The target is a DUF4398 domain-containing protein from Gammaproteobacteria.

Target sequence: MKMTPVRTWPIVLATSIVFVGCGGVSDLTKDRVARSETAVRQAQQNVGNAEQGALELQKARDHLDQARRALNDKKEEPAVRHAQQAELYAELAVARTQSASARRAAEELQASIRTLRQEAERGNPTATDMQ

Starting minibinder sequence: SDELKEIFRELGFSEEDIKVLVGSDGGLSNVSVEEVIAEKKKLPKADDSPEERPLRQEIFIDRLLAKGVKNSQ

Predicted starting complex, target first:
């Protein structure tokens, strides 16, 4: 049976095949979801109301919600996958928030490099900035 | 340095991206090799999958950029 990995597949609420793990979810899966909950909570505290990182924080929350739903449905593989994604997006949200000023500075530097490159194409590099 | 380039290669960055990141104007000039190694060790464990590798790479870059700004202050 060919199964696409697309998340838009109709969630197999009709439980198309076999509920692997019908006897419940492992402690490992529960721990991974709990770890992701902690990561998202910490990310929310660190990001606060910052514009940079807000998108990634929202994605982290969405994945956490999906991990919780999968856990409630006793679907271990999706629960672990969404929990991992939630944790990654949470860590990215914090990193993006912390690098916001660095990103702006890097973008300004890249723009300056483009300007210098254009001046070099005219064959007249500035003597004071060769260092 | 060649050491930095290897670290980025281990994390799956392309040679084109590595050239930009390790260049003199890449924004990492204020970050030591030791700091890069430490940040690599802190990266979240993840599969080397098409979905997770880019996220790990973005986390790594953003953390190093933030450290570079902090070091310059």
């Amino acid at each position: 049976m060919k199964m696409t990995p697309v998340r838009t597949w109709p969630i197999v609420l009709a439980t198309s095949i076999v509920f692997v793990g019908c006897g419940g979810v492992s402690d490992l899966t529960k721990d991974r979801v709990a770890r992701s909950e902690t990561a998202v909570r910490q990310a929310q505290q660190n990001v606060g109301n910052a514009e940079q990182g807000a998108l990634e924080l929202q994605k982290a929350r969405d994945h956490l919600d999906q991990a919780r739903r999968a856990l409630n449905d006793k679907k271990e593989e999706p629960a672990v996958r969404h929990a991992q994604q939630a944790e990654l997006y949470a860590e990215l949200a914090v990193a993006r928030t912390q690098s916001a000023s660095a990103r702006r500075a890097a973008e300004e530097l890249q723009a300056s490099i483009r300007t210098l490159r254009q001046e070099a194409e005219r064959g007249n590099p500035t003597a004071t900035d060769m260092q | 340095s060649d050491e930095l380039k290897e670290i980025f290669r281990e994390l799956g960055f392309s040679e084109e991206d590595i050239k930009v990141l390790v260049g003199s104007d890449g924004g990492l000039s204020n970050v030591s090799v030791e700091e890069v190694i430490a940040e690599k060790k802190k990266l979240p464990k993840a599969d080397d999958s098409p979905e997770e590798r880019p996220l790990r790479q973005e986390i790594f870059i953003d953390r190093l950029l933030a450290k570079g700004v902090k070091n310059s202050q």

All structures, and the effect of every substitution, are computed predictions rather than measurements.

The first variant carries R63→T in the binder's fourth helix, and computed binding goes down. Arginine forms a salt bridge with target E91, whereas the short threonine only grazes target A95. The lost charge pair is one possible cause, but threonine is also branched close to the backbone and may suit this helical site poorly. The starting design remains the parent sequence, on which the next variant is built.

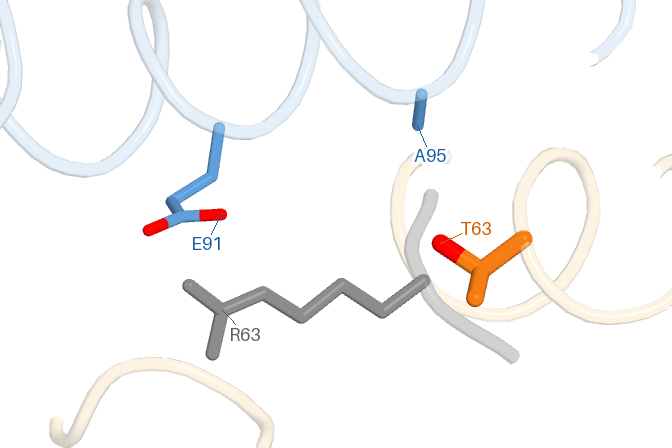
R63→T beside target E91 and A95, with the old side chain in gray, the new one in orange and target residues in blue. These views use one predicted model apiece and draw its polar contacts as dashes; the text goes by what most predictions agree on, which may be fewer bonds.

With D62→Q, one position earlier in the same helix, predicted affinity increases. Aspartate makes salt bridges to target R96 and R103. Glutamine gives up both, yet still lies against target A95 and R96 and keeps the hydrogen bond to target S99. Farther along, binder K70 now meets target A102 and binder Q73 meets target A106. A longer, neutral side chain may let the end of the binder settle closer to the target. Q62 enters the parent sequence.

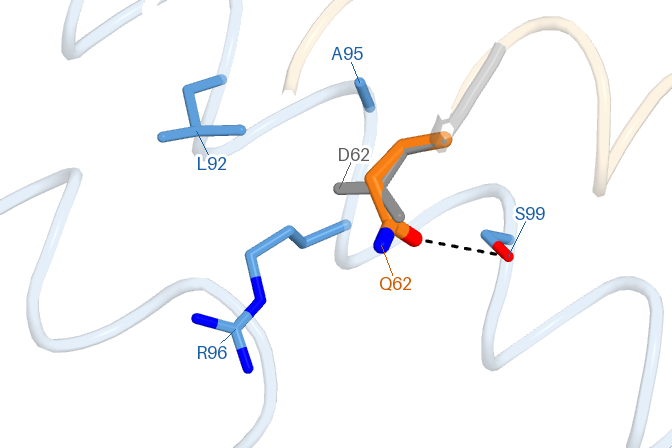
D62→Q with target L92, A95, R96 and S99, the old binder superimposed on the new pose.

The substitution E10→Q leaves computed binding essentially unchanged. This position is in the binder's first helix, and neither residue makes a lasting contact with the target, so removing the charge has no evident interaction to disturb. The parent sequence keeps E10.

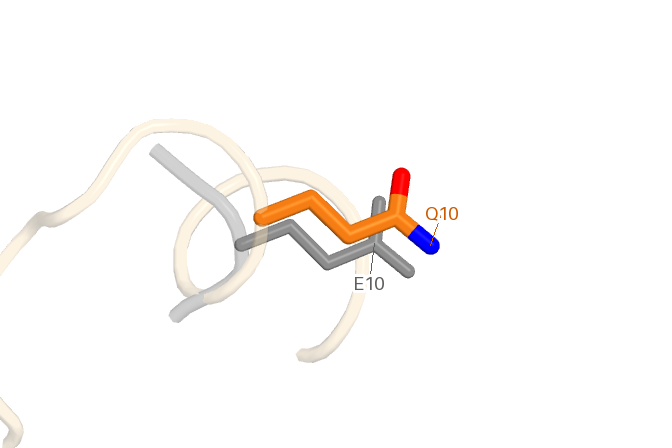
E10→Q, with no target residue near enough to be drawn.

A variant combining R56→K and Q62→M, both in the fourth helix, is predicted to bind much more weakly. Either basic residue at position 56 only brushes target L88. Methionine at 62 still touches target A95, but trades target R96 for R103 and lacks the hydrogen bond to target S99. The whole binder shifts: its A46 moves from target L88 to Q84, and its A66 and K70 come away from target S99 and A102, respectively. The loss cannot be assigned to either substitution alone, and neither is kept.

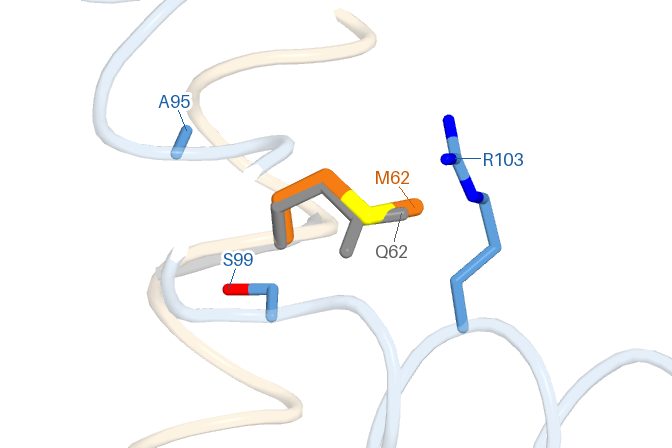
Q62→M with target A95, S99 and R103, the old binder superimposed on the new pose.

Predicted affinity decreases with P44→K, in the binder loop ahead of the fourth helix. Proline rests against target L88 and E91. Lysine forms salt bridges with target E87 and E91 but leaves target L88, as does binder A46. The new charge pairs apparently do not make up for uncovering the leucine, or perhaps for losing proline's restraint on the loop. P44 stays.

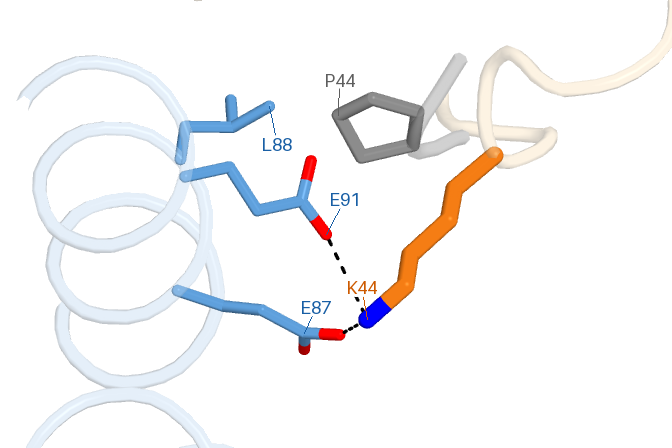
P44→K near target E87, L88 and E91.

In the fourth helix, E58→V is predicted to be very harmful. Glutamate lies against target L92, and a hydrophobic replacement might seem a natural partner for that leucine. The variant cannot be placed reliably on the target, however, so there are no new contacts to interpret. Valine's branched shape and weak preference for helices are plausible causes. The substitution is dropped.

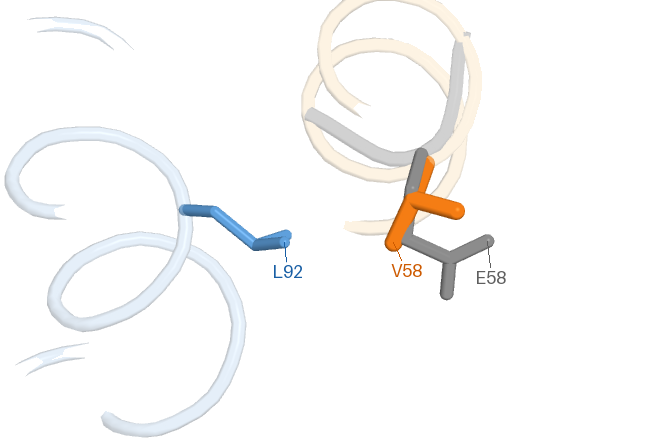
E58→V beside target L92, the variant overlaid on the earlier design's pose.

Back in the loop, P44→A sends computed binding down sharply. Alanine maintains neither of proline's contacts with target L88 and E91. Binder A46 also loses target L88, and the distant binder K70 loses target A102. A small nonpolar side chain is apparently not enough here, which suggests that the proline ring both supplies contact surface and shapes the loop. The parent sequence is unchanged.

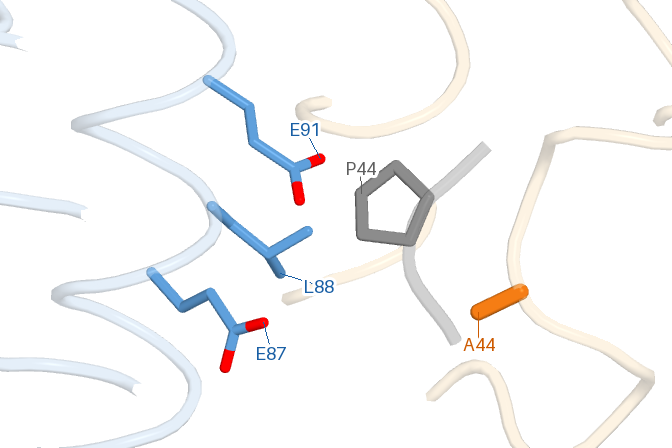
P44→A with target E87, L88 and E91.

Together, A66→T and V69→A, near the end of the fourth helix, give a variant predicted to bind more tightly. Where alanine simply touches target S99, threonine forms a hydrogen bond to that residue's backbone. The smaller residue at 69 keeps target A102 and adds target R103, while binder Q62 fits more closely against target S99. A new polar link and less bulk may let the helices draw together, although their separate contributions are unknown. Both substitutions join the parent sequence.

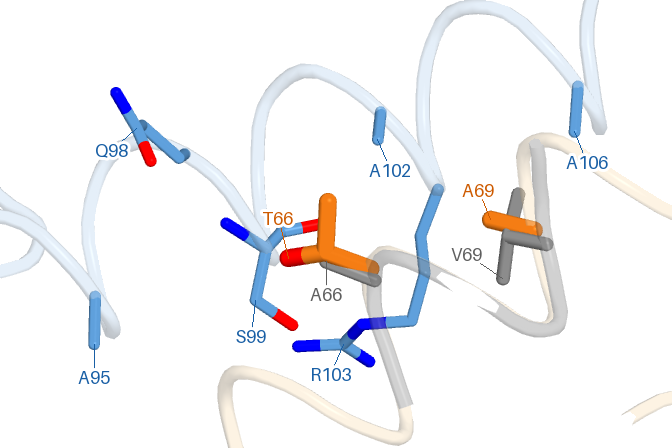
A66→T and V69→A facing target A95, Q98, S99, A102, R103 and A106.

The substitution E58→Q is predicted to be harmless, though it brings no gain. Glutamine lies against target L92 just as glutamate does. Set beside the valine result, this suggests that the negative charge is dispensable and that a longer side chain, comfortable in a helix, is what matters. E58 is retained.

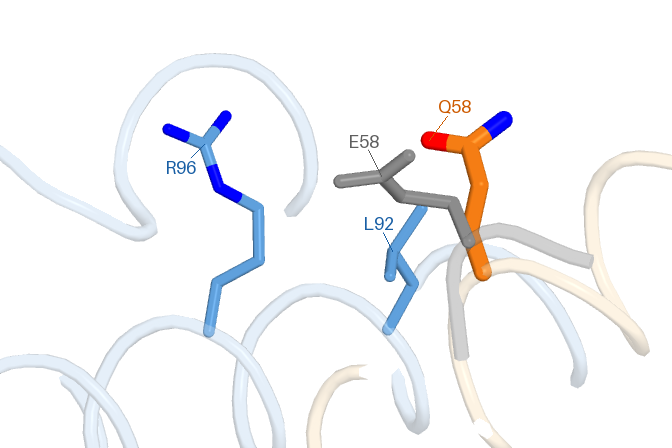
E58→Q beside target L92 and R96.

Pairing Q62→L in the fourth helix with Q73→W at the binder's C terminus leaves predicted affinity about where it is. Leucine covers target A95, R96 and S99 as glutamine does, but without the hydrogen bond. Tryptophan keeps target A106 and L109 and extends over target A102 and A105. Elsewhere, binder D47 and E52 replace binder K45 as hydrogen-bond partners of target Q84, that lysine approaches the similarly charged target R32, and binder A69 loses target R103. Gains and losses may cancel, or both substitutions may be nearly neutral. Neither is carried forward.

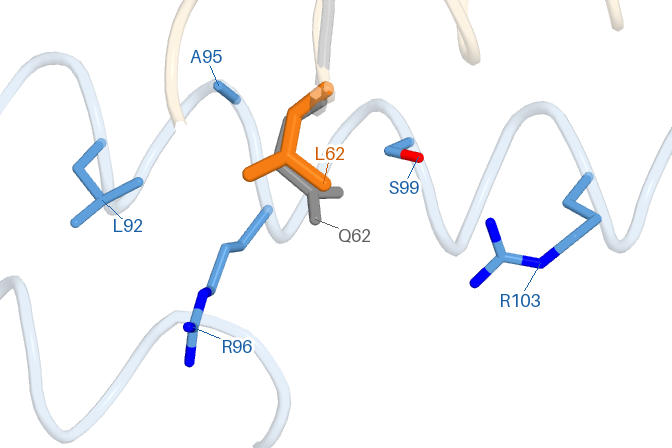
Q62→L among target L92, A95, R96, S99 and R103.

Computed binding goes down steeply when I59→N in the fourth helix is combined with Q73→Y at the terminus. In the parent sequence, I59 nestles among target L88, E91 and L92, and Q73 touches target A106 and L109. No dependable arrangement of the complex emerges for the variant. Putting a polar amide between two leucines is the likelier cause, particularly as the previous variant tolerates an aromatic residue at 73, but the pair does not isolate it. Both substitutions are discarded.

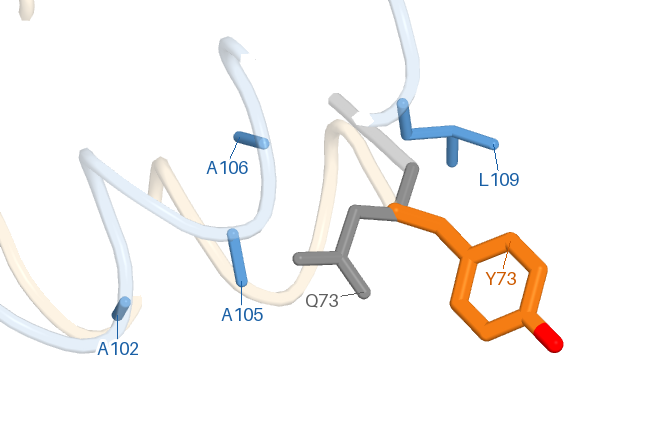
Q73→Y with target A102, A105, A106 and L109, the variant overlaid on the earlier design's pose.

The R63→L variant is predicted to bind about as tightly as the parent sequence. Leucine gives up the salt bridge to target E91 without finding another partner, and binder E52 loses its hydrogen bond to target Q85. The salt bridge thus appears unnecessary, at least in this background. Leucine favors helices more than threonine does, which could explain their different outcomes, though the two are tested on different parent sequences. R63 remains.

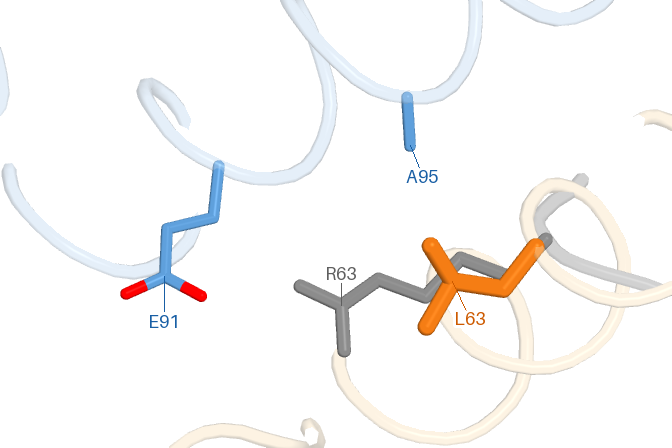
R63→L near target E91 and A95.

At the start of the fourth helix, E52→Q is predicted to be helpful. Both residues lean on target L88, but the hydrogen bond moves from target Q85 to Q84. Binder E51 picks up target Q85 through a backbone hydrogen bond, while the one between binder K45 and target Q84 disappears. An amide can both donate and accept hydrogen bonds, which may suit these two target glutamines better than a carboxylate does. Q52 becomes part of the parent sequence.

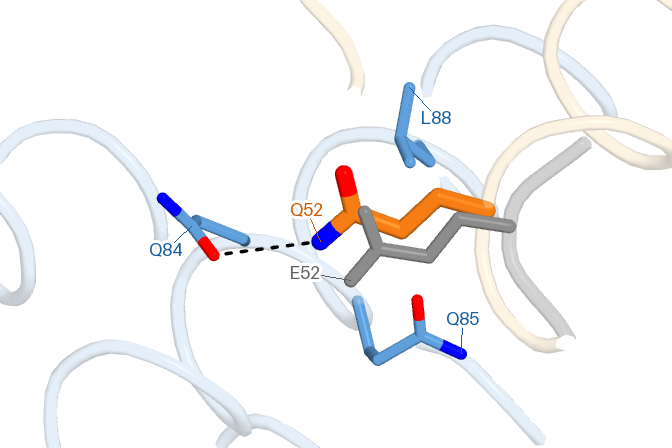
E52→Q with target Q84, Q85 and L88.

Computed binding holds steady with K70→A at the other end of that helix. Lysine touches target A102, and alanine no longer reaches it. The contact seems to contribute little, perhaps because binder A69 already covers the same residue. The parent sequence keeps K70.

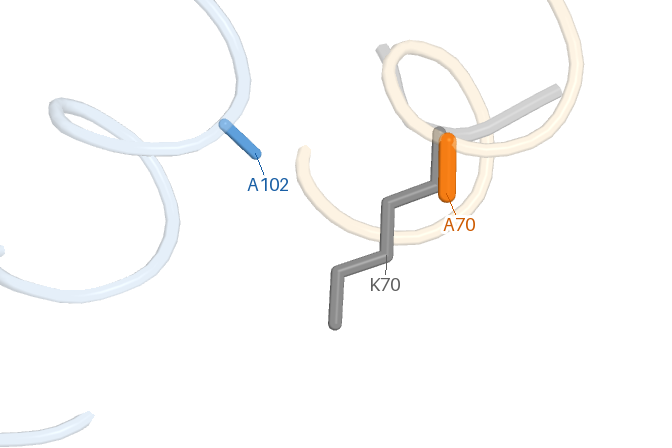
K70→A beside target A102.

The loop variant P44→H is predicted to bind more weakly. Histidine finds no stable partner in place of proline's contacts with target L88 and E91, and the backbone hydrogen bond between binder E51 and target Q85 is lost. Like lysine and alanine, it cannot constrain the backbone as proline does, which may be the weakness all three share. Proline is kept.

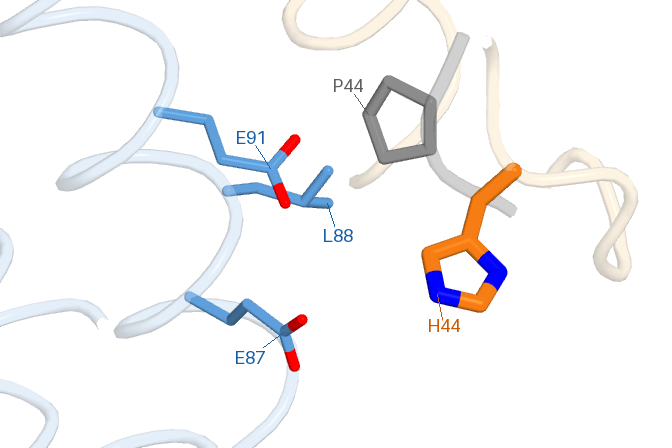
P44→H near target E87, L88 and E91.

With T66→D and K70→G together in the fourth helix, predicted affinity decreases. Aspartate touches target Q98 and S99 but lacks threonine's hydrogen bond to the serine's backbone, and glycine makes no contact with target A102. Binder A69 and Q73 also lose target R103 and A106, respectively. Since alanine is tolerated at 70, the missing lysine side chain is an unlikely explanation. The aspartate, glycine's tendency to loosen a helix, or both could be responsible. Neither is adopted.

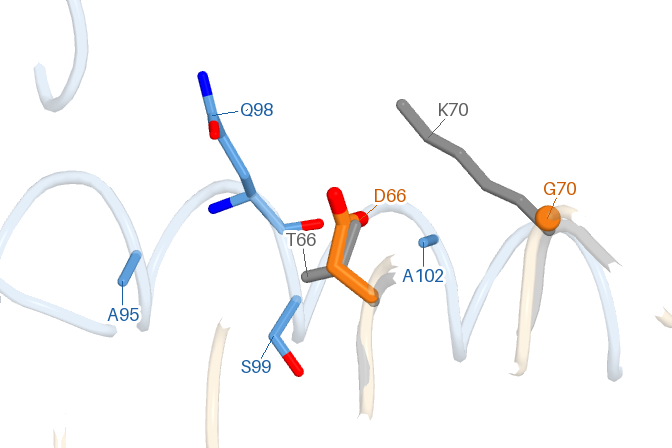
T66→D and K70→G with target A95, Q98, S99 and A102.

The best design overall carries E52→Q, D62→Q, A66→T and V69→A. It is predicted to bind much more tightly than the starting design, and its interface is modelled with confidence.

Final sequence: SDELKEIFRELGFSEEDIKVLVGSDGGLSNVSVEEVIAEKKKLPKADDSPEQRPLRQEIFIQRLLTKGAKNSQ

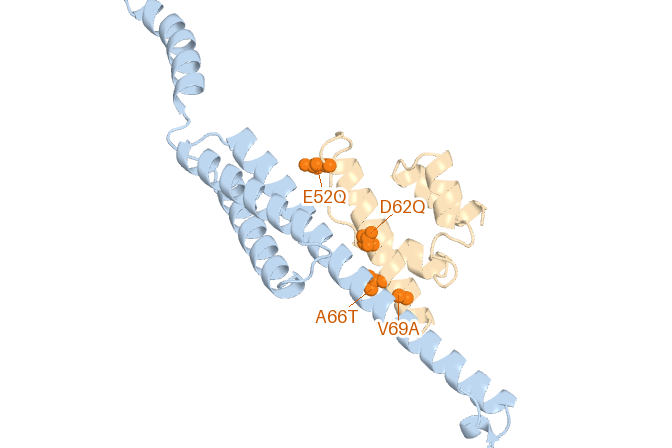
The whole final complex, with the target in pale blue, the binder in pale orange and side chains that differ from the start as orange spheres.

The predictions favor a binder that lays one helix along the target's helical face from Q84 to L109. Its hydrophobic center is binder L55 and I59, which together cover target L88, Y89 and L92. Both are best kept nonpolar, although L55 is untested and I59 is changed only as part of a pair. Beside them, the loop favors proline at binder position 44, and position 58 accepts either glutamate or glutamine against target L92.

Around this center, the computed preference is for neutral hydrogen-bonding side chains: binder Q52 toward target Q84, and binder Q62 toward target S99. Farther along, threonine at binder position 66 paired with a small residue at 69 suits target S99, A102 and R103. Salt bridges appear to be a poor guide here, since predicted affinity increases when those at binder position 62 are removed and decreases when new ones form at 44. Binder positions 63 and 70 allow some freedom, accepting leucine and alanine, respectively.

The predictions argue against replacing binder P44, and against valine at 58 or threonine at 63. On the weaker evidence of paired substitutions, they also disfavor lysine at 56 with methionine at 62, asparagine at 59 with tyrosine at 73, and aspartate at 66 with glycine at 70.